# Fitting a minibinder to the helical face of Prp

How does a small protein grip a surface that is both oily and polar? The site considered here, on the ribosomal processing cysteine protease Prp from Bacillota, mixes leucines, valines and isoleucines with asparagines, serines and acidic residues. A binder has to cover the hydrocarbon while leaving each polar group either a partner or access to water.

The target sequence: MIEIILYKRVAGNVGFCVSGHAGFEETGKDIVCASVSVLAINTVNAIKSFTDDRFSLQYDEDGKIDMMMKATLSPTSQVLLDTFELGMTSIYEEYGHDYINIKIEEV

The starting design, a 94-residue minibinder: MKFKSEKEVKEFFLKVLKEVDKEDPKTGEPYSNEELANKMLSGKGGLSKELFIENFKLHVKNAKKVFKKAKNPKKYLIFFLKLLKKLFIKLIKR

Computed backbone of the complex, before any changes:
């Protein structure tokens, strides 16, 4: 199961944490997990490439991706993070609780 | 990555959409691939036309890079491109 934390403030998304346990099976869970990880990495890469916004980024060999925007976000970063959230909720709607869990954390 | 014309950008979008259609031809309803490509060329979701195009290209490029190491690269890539198509359809509808 993939765990998603969406970090939010009053104005909206400010980051996320993606984590999941090893133990993917041929039931298709590993393909969903890989897709979530690519979406997360692509979101970070887009913010880095398209904006001058600053953020912290931590990830490890187990596939955890933990990103938090610093200070005020540009409108572009806000849209990119909103798109990430839409991607996560879309996967949750299609595959459900067995594949993905989404939590919101106010920071 | 820079394209010389909107025609080249549209051909890129159509190439990706056709790969998804081989596995699941109705993921784009109510839009045809031609309609989707045209809408993607105009930009959506609060990004400029240029950034919308670059964001989509970034997703495709990185997915190809990551999944070439998978046990079944084509299966993983097509699955991801299907998710990407669905996501961008939702952006167009907003």
């Amino acid at each position: 199961m993939i765990e998603i934390i969406l970090y939010k403030r009053v104005a909206g998304n400010v980051g996320f944490c993606v984590s999941g346990h090893a133990g993917f099976e041929e039931t298709g869970k590993d393909i969903v997990c890989a897709s979530v990880s690519v979406l997360a990495i692509n979101t970070v890469n887009a913010i880095k490439s398209f904006t001058d916004d600053r953020f912290s980024l931590q990830y490890d060999e187990d596939g955890k991706i933990d990103m938090m925007m610093k200070a005020t976000l540009s409108p572009t970063s806000q849209v990119l993070l909103d798109t990430f959230e839409l991607g996560m909720t879309s996967i949750y709607e299609e595959y459900g609780h067995d594949y993905i869990n989404i939590k919101i954390e106010e920071v | 990555m820079k394209f010389k014309s909107e025609k080249e950008v549209k051909e890129f979008f159509l190439k990706v959409l056709k790969e998804v259609d081989k596995e699941d031809p109705k993921t784009g309803e109510p839009y045809s691939n031609e309609e989707l490509a045209n809408k993607m060329l105009s930009g959506k979701g609060g990004l400029s036309k240029e950034l919308f195009i670059e964001n989509f290209k970034l997703h495709v490029k990185n997915a190809k890079k990551v999944f070439k190491k998978a046990k079944n690269p084509k299966k993983y890539l097509i699955f991801f491109l299907k998710l990407l198509k669905k996501l961008f359809i939702k952006l167009i509808k907003r």

Every structure and binding effect here is a model's prediction, presumably a sensible guess, and none is a measurement.

The binder meets Prp mainly through its third and fourth helices. Each candidate is made from the reference, meaning the best design so far, and is compared with it. Mutations are always in the binder.

## The hydrophobic face of helix 4

Q: Leu87 rests against the target's Thr83, Leu86 and Gly87. What happens with tryptophan in place of Leu87?

A: Predicted affinity is far lower, and the model cannot place the binder with confidence. The target's glycine lets a neighboring side chain come close, but the space is probably too small for tryptophan's double ring.

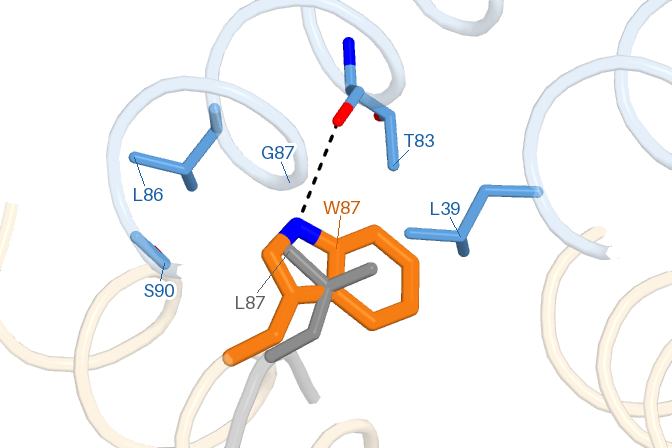
Tryptophan (orange) in place of Leu87 (gray), with the target's Leu39, Thr83, Leu86 and Gly87 in blue. Each close-up shows one of several predicted models, with close polar atoms joined by dashes; the discussion ignores those that don't recur across predictions.

Q: Phe80 covers the target's Ser35, Val38 and Leu39. How does methionine in place of Phe80 fare?

A: By the model, this candidate is much less likely to bind. Methionine reaches the same residues, and the binder's His59 gains a hydrogen bond, but its Tyr76, Phe79 and Leu87 each lose some packing. A rigid ring may seat the helix better than a flexible chain does.

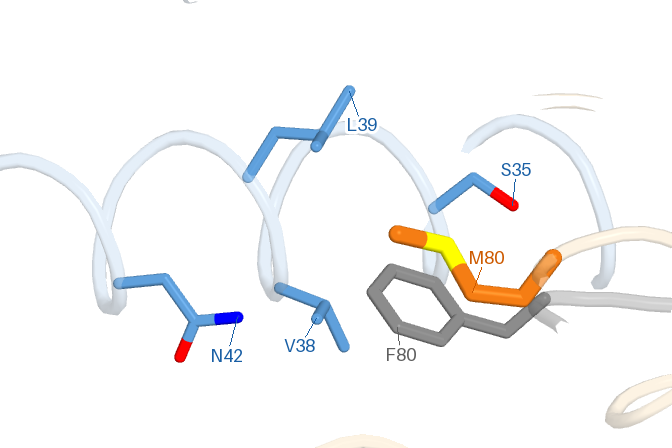
Methionine in place of Phe80, beside the target's Ser35, Val38 and Leu39.

## Helix 3 and the target's asparagines

Q: Asn62 hydrogen-bonds to the target's Asn42, while Ala63 only grazes its Val38. What about glutamine in place of Asn62 and leucine in place of Ala63?

A: Predicted affinity is much lower, and no reliable complex emerges. Both side chains grow, so a displaced hydrogen bond and crowding are both plausible causes.

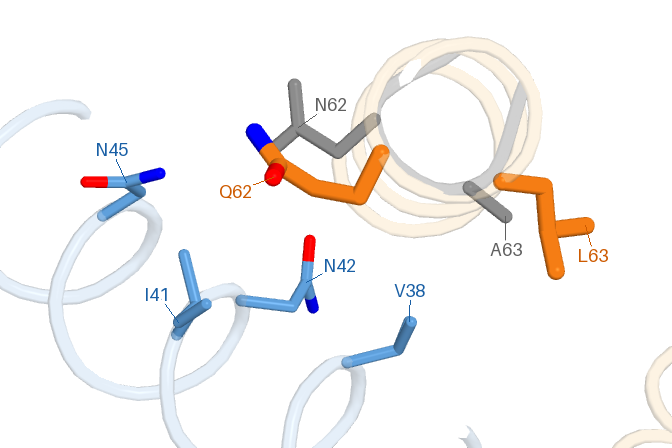
Glutamine and leucine in place of Asn62 and Ala63, near the target's Val38 and Asn42.

Q: Leu58 lies against the target's Asn42, Asn45 and Ala46. What does proline in place of Leu58 do?

A: The model finds binding far less likely and leaves the binder's position uncertain. Proline lacks the backbone NH that a helix uses for hydrogen bonding, so it probably distorts helix 3 as well as removing leucine's packing surface.

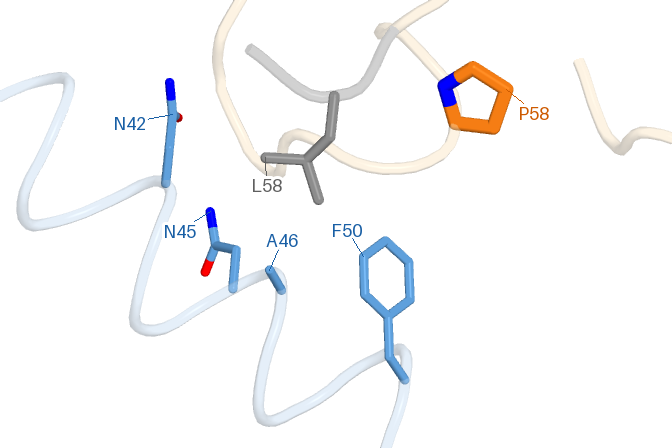
Proline in place of Leu58, overlaid on the reference pose beside the target's Asn42, Asn45, Ala46 and Phe50.

Q: His59 leans on the target's Asn42, and Ala63 sits just within reach of its Val38. What follows from glutamate in place of His59 and leucine in place of Ala63?

A: Predicted affinity is far lower, with no dependable pose to inspect. Partly burying a negative charge could be costly, but the leucine could equally be responsible.

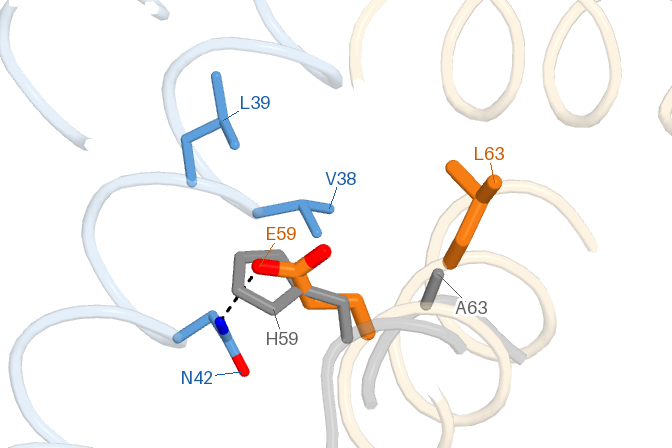
Glutamate and leucine in place of His59 and Ala63, with the target's Val38, Leu39 and Asn42.

Q: His59 touches the target's Asn42, and Lys86 forms a salt bridge with its Glu94. What about phenylalanine in place of His59 and glutamate in place of Lys86?

A: Predicted affinity is far higher, and both mutations enter the reference. Phe59 contacts the target's Leu39 and Asn42, with a backbone hydrogen bond to the latter. The binder's Asn55 also gains a hydrogen bond to that asparagine, and its Leu58 reaches the target's Phe50. Glu86 now faces a like charge, so improved packing around the ring seems the likelier explanation, though this pair cannot separate the effects.

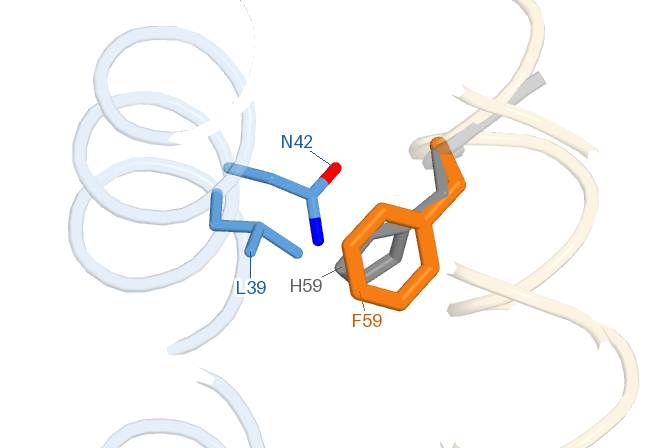
Phenylalanine in place of His59, beside the target's Leu39 and Asn42.

## Toward the turn between the helices

Q: Asn62 hydrogen-bonds to the target's Asn42, and Ala70, in the binder's loop, touches the target's Phe24. How do serine in place of Asn62 and leucine in place of Ala70 fare?

A: Binding is much less likely, by the model, which settles on no convincing arrangement. Serine may be too short to keep the hydrogen bond, or leucine too bulky for the loop's position.

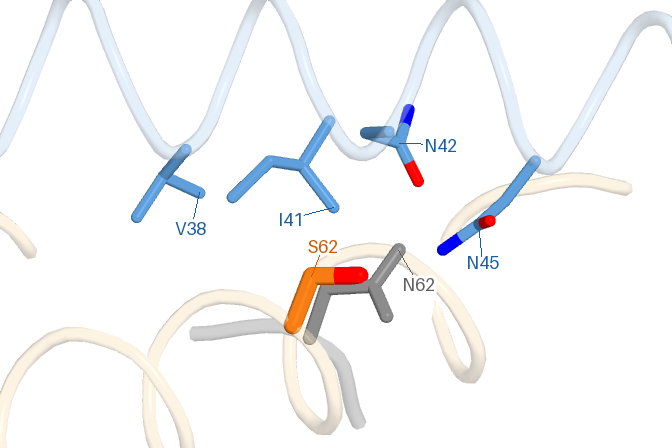
Serine in place of Asn62, near the target's Val38, Ile41, Asn42 and Asn45.

Q: Val66 meets the target's Val38. Tyr76 lies against the target's Phe24, Asp30, Ile31 and Ala34, hydrogen-bonding to the aspartate. What happens with lysine in place of Val66 and valine in place of Tyr76?

A: The pair gives far lower predicted affinity and no trustworthy pose. Lysine brings charge to a hydrophobic contact, while valine covers much less surface than a ring and suits helices poorly. Either could matter.

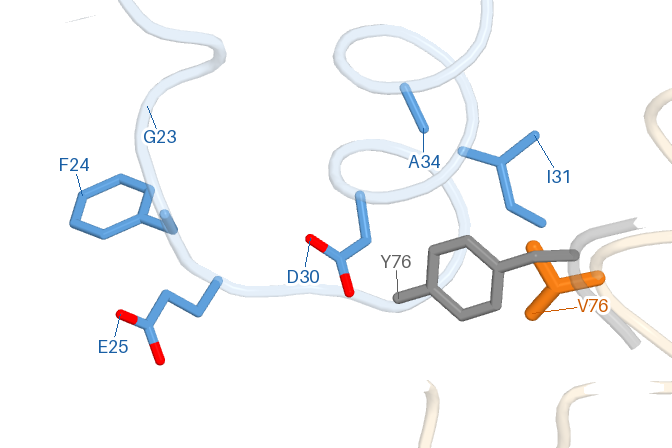
Valine in place of Tyr76, with the target's Phe24, Asp30, Ile31 and Ala34.

## Along helix 4 and across to helix 3

Q: Leu87 still sits against the target's Thr83, Leu86 and Gly87. What does isoleucine in place of Leu87 do?

A: Predicted affinity is higher, and this candidate becomes the reference. Ile87 keeps those contacts and adds the target's Leu39. The binder's Arg94 gains packing and a salt bridge with the target's Asp82, while its Lys90 loses packing against the target's Ser90. Isoleucine is leucine's size but branches nearer the backbone, which seems to suit this space.

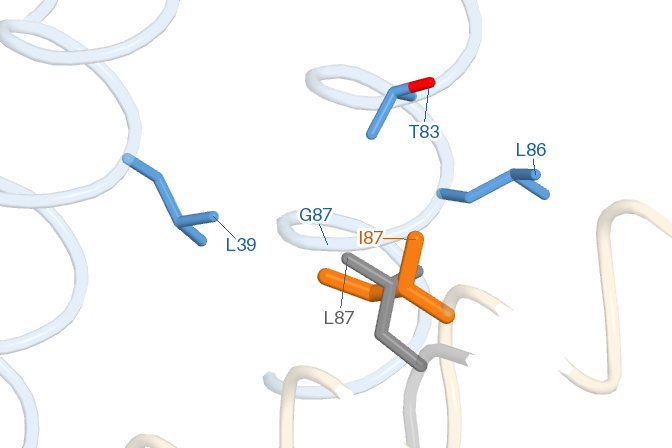
Isoleucine in place of Leu87, among the target's Leu39, Thr83, Leu86 and Gly87.

Q: Tyr76 now rests on the target's Asp30, Ile31 and Ala34, and Lys82 forms a salt bridge with its Glu94. What about phenylalanine in place of Tyr76 and glutamine in place of Lys82?

A: The model rates this candidate far less likely to bind. Phe76 keeps the ring's contacts, but Gln82 finds no lasting partner and Ile87 loses touch with the target's Thr83. The missing salt bridge is a reasonable suspect, although tyrosine's hydroxyl disappears at the same time.

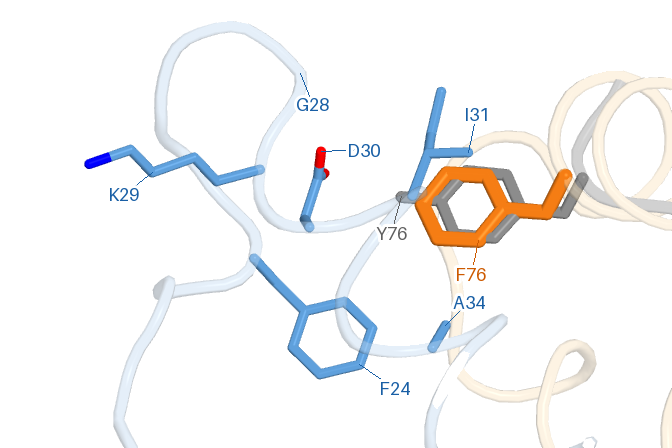
Phenylalanine in place of Tyr76, near the target's Asp30, Ile31 and Ala34.

Q: Ala63 makes only glancing contact with the target's Val38. How does tyrosine in place of Ala63 fare?

A: Predicted affinity is much lower. Tyrosine engages that valine no more than alanine does. The binder's Val66 gains the target's Ala34, but its Leu58, Tyr76 and Ile87 all lose some packing. Bulk here may shift the helices, which would also fit both candidates with leucine at this position.

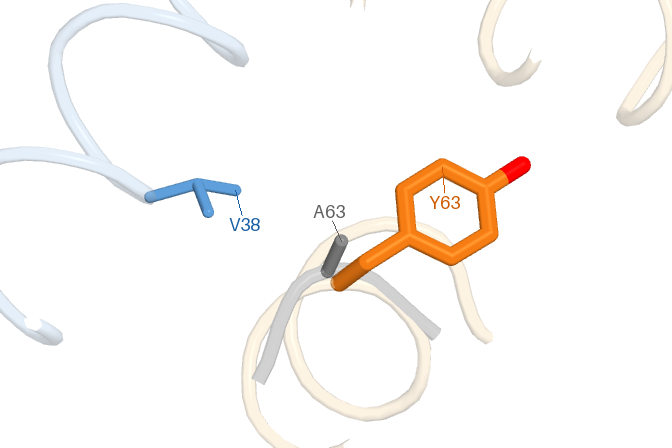
Tyrosine in place of Ala63, beside the target's Val38.

## The acidic edge

Q: Glu86 sits close to another negative charge, the target's Glu94. What happens with glutamine in place of Glu86?

A: Predicted affinity is about the same, so the reference keeps glutamate. Gln86 merely brushes the target's Ser90 and Glu94. Any repulsion appears to cost little, perhaps because water screens it.

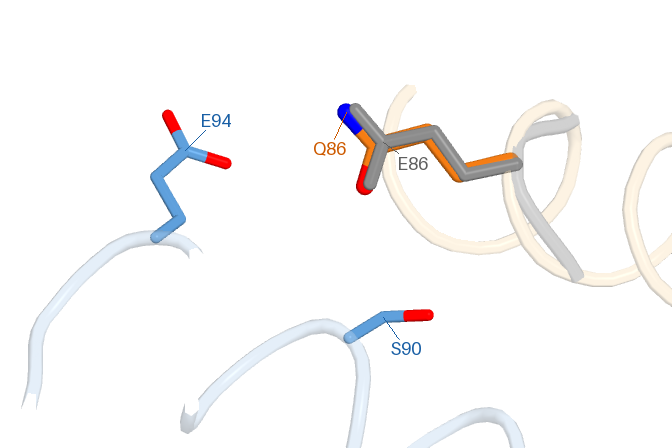
Glutamine in place of Glu86, with the target's Ser90 and Glu94.

Q: And arginine in place of Glu86, reversing the charge that faces the target's Glu94?

A: By the model, binding is about as likely as before, and the reference stands. Arg86 forms a salt bridge with that glutamate, but shedding water and ordering a long side chain may offset the attraction. This indifference to charge suggests that Phe59 drives the earlier paired gain.

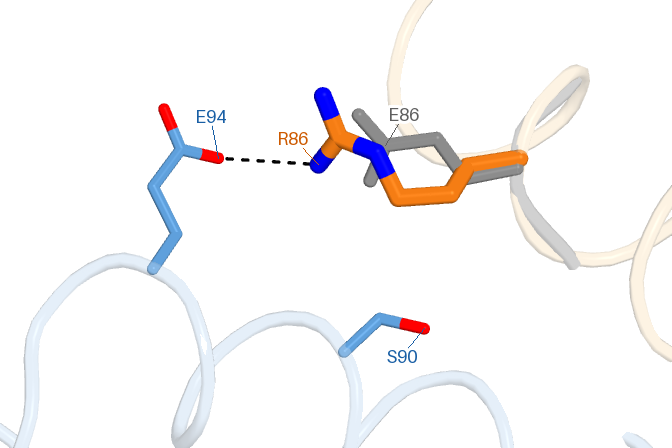
Arginine in place of Glu86, with the target's Ser90 and Glu94.

## The two ends of the interface

Q: Asn55 hydrogen-bonds to the target's Asn42 and touches its Phe50. What does tyrosine in place of Asn55 do?

A: Predicted affinity is lower. Tyr55 reaches the target's Leu80 and Thr83 instead, hydrogen-bonding to the threonine, and some packing is added elsewhere. However, the target's Asn42 loses its hydrogen bonds with binder positions 55 and 59, along with its contact with the binder's Leu58. That network seems to be worth more than the new contacts.

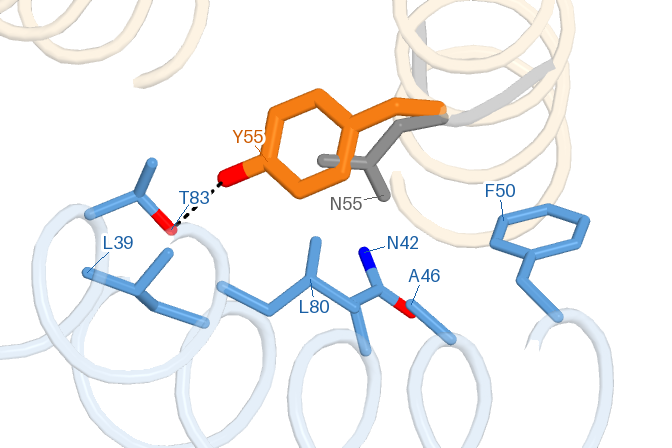
Tyrosine in place of Asn55, among the target's Asn42, Phe50, Leu80 and Thr83.

Q: Tyr76 covers the target's Asp30, Ile31 and Ala34. What about histidine in place of Tyr76?

A: Predicted affinity is essentially unchanged, and tyrosine stays. His76 retains only the contact with the target's Ile31, so a smaller ring seems sufficient. Tyrosine's hydroxyl looks dispensable, which adds to the suspicion that losing the binder's Lys82 is costly.

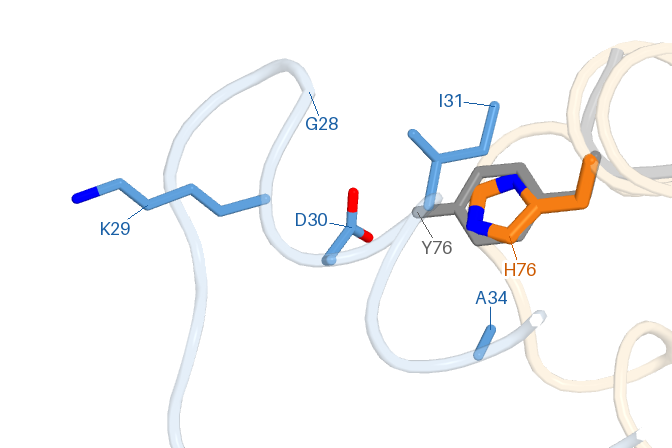
Histidine in place of Tyr76, near the target's Asp30, Ile31 and Ala34.

Q: Val66 contacts the target's Val38, and Leu91 its Leu86. How do asparagine in place of Val66 and phenylalanine in place of Leu91 fare?

A: This candidate is far less likely to bind, by the model. Both contacts survive and Phe91 adds the target's Val79, while Ile87 loses the target's Thr83. These small changes do not readily explain so large a drop.

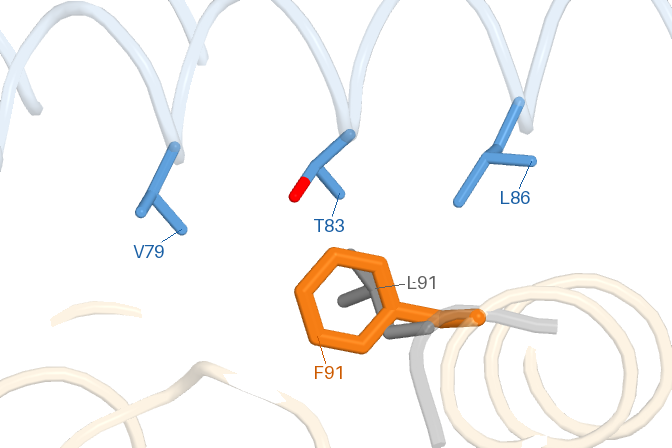
Phenylalanine in place of Leu91, beside the target's Val79, Thr83 and Leu86.

## What Prp wants from a binder

The best design overall carries phenylalanine in place of His59, glutamate in place of Lys86 and isoleucine in place of Leu87. Its predicted affinity is far higher than the starting design's, and its interface is modelled with confidence.

The final sequence: MKFKSEKEVKEFFLKVLKEVDKEDPKTGEPYSNEELANKMLSGKGGLSKELFIENFKLFVKNAKKVFKKAKNPKKYLIFFLKLLKEIFIKLIKR

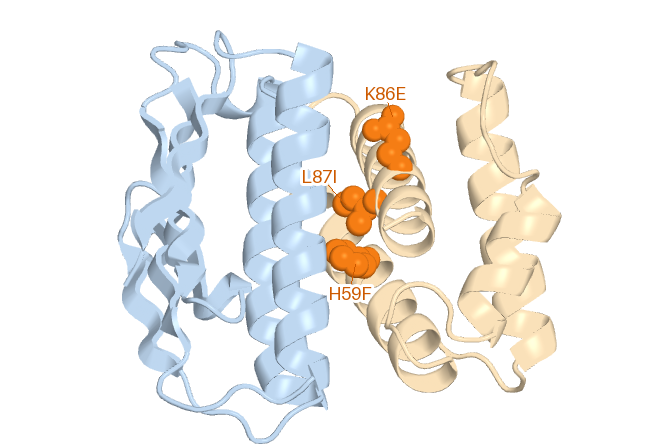
The final complex, with Prp pale blue, the binder pale orange and the mutated side chains as orange spheres.

The predictions favor a closely fitted hydrophobic center around the target's Leu39, with phenylalanines at binder positions 59 and 80 and isoleucine at 87. Beside it, they favor hydrogen bonds to the target's Asn42 from the binder's Asn55 and Asn62, with Leu58 packed alongside.

Toward the edges, binder position 76 accepts tyrosine or histidine, and position 86 accepts a negative, neutral or positive polar side chain. The binder's Val66 and Lys82 look worth keeping, though the evidence for them, as for Phe59 and Asn62, comes from paired mutations.

The predictions argue against bulk at binder position 63, tryptophan at 87, methionine at 80 and proline at 58, and against trading the hydrogen bonds around the target's Asn42 for extra contact elsewhere.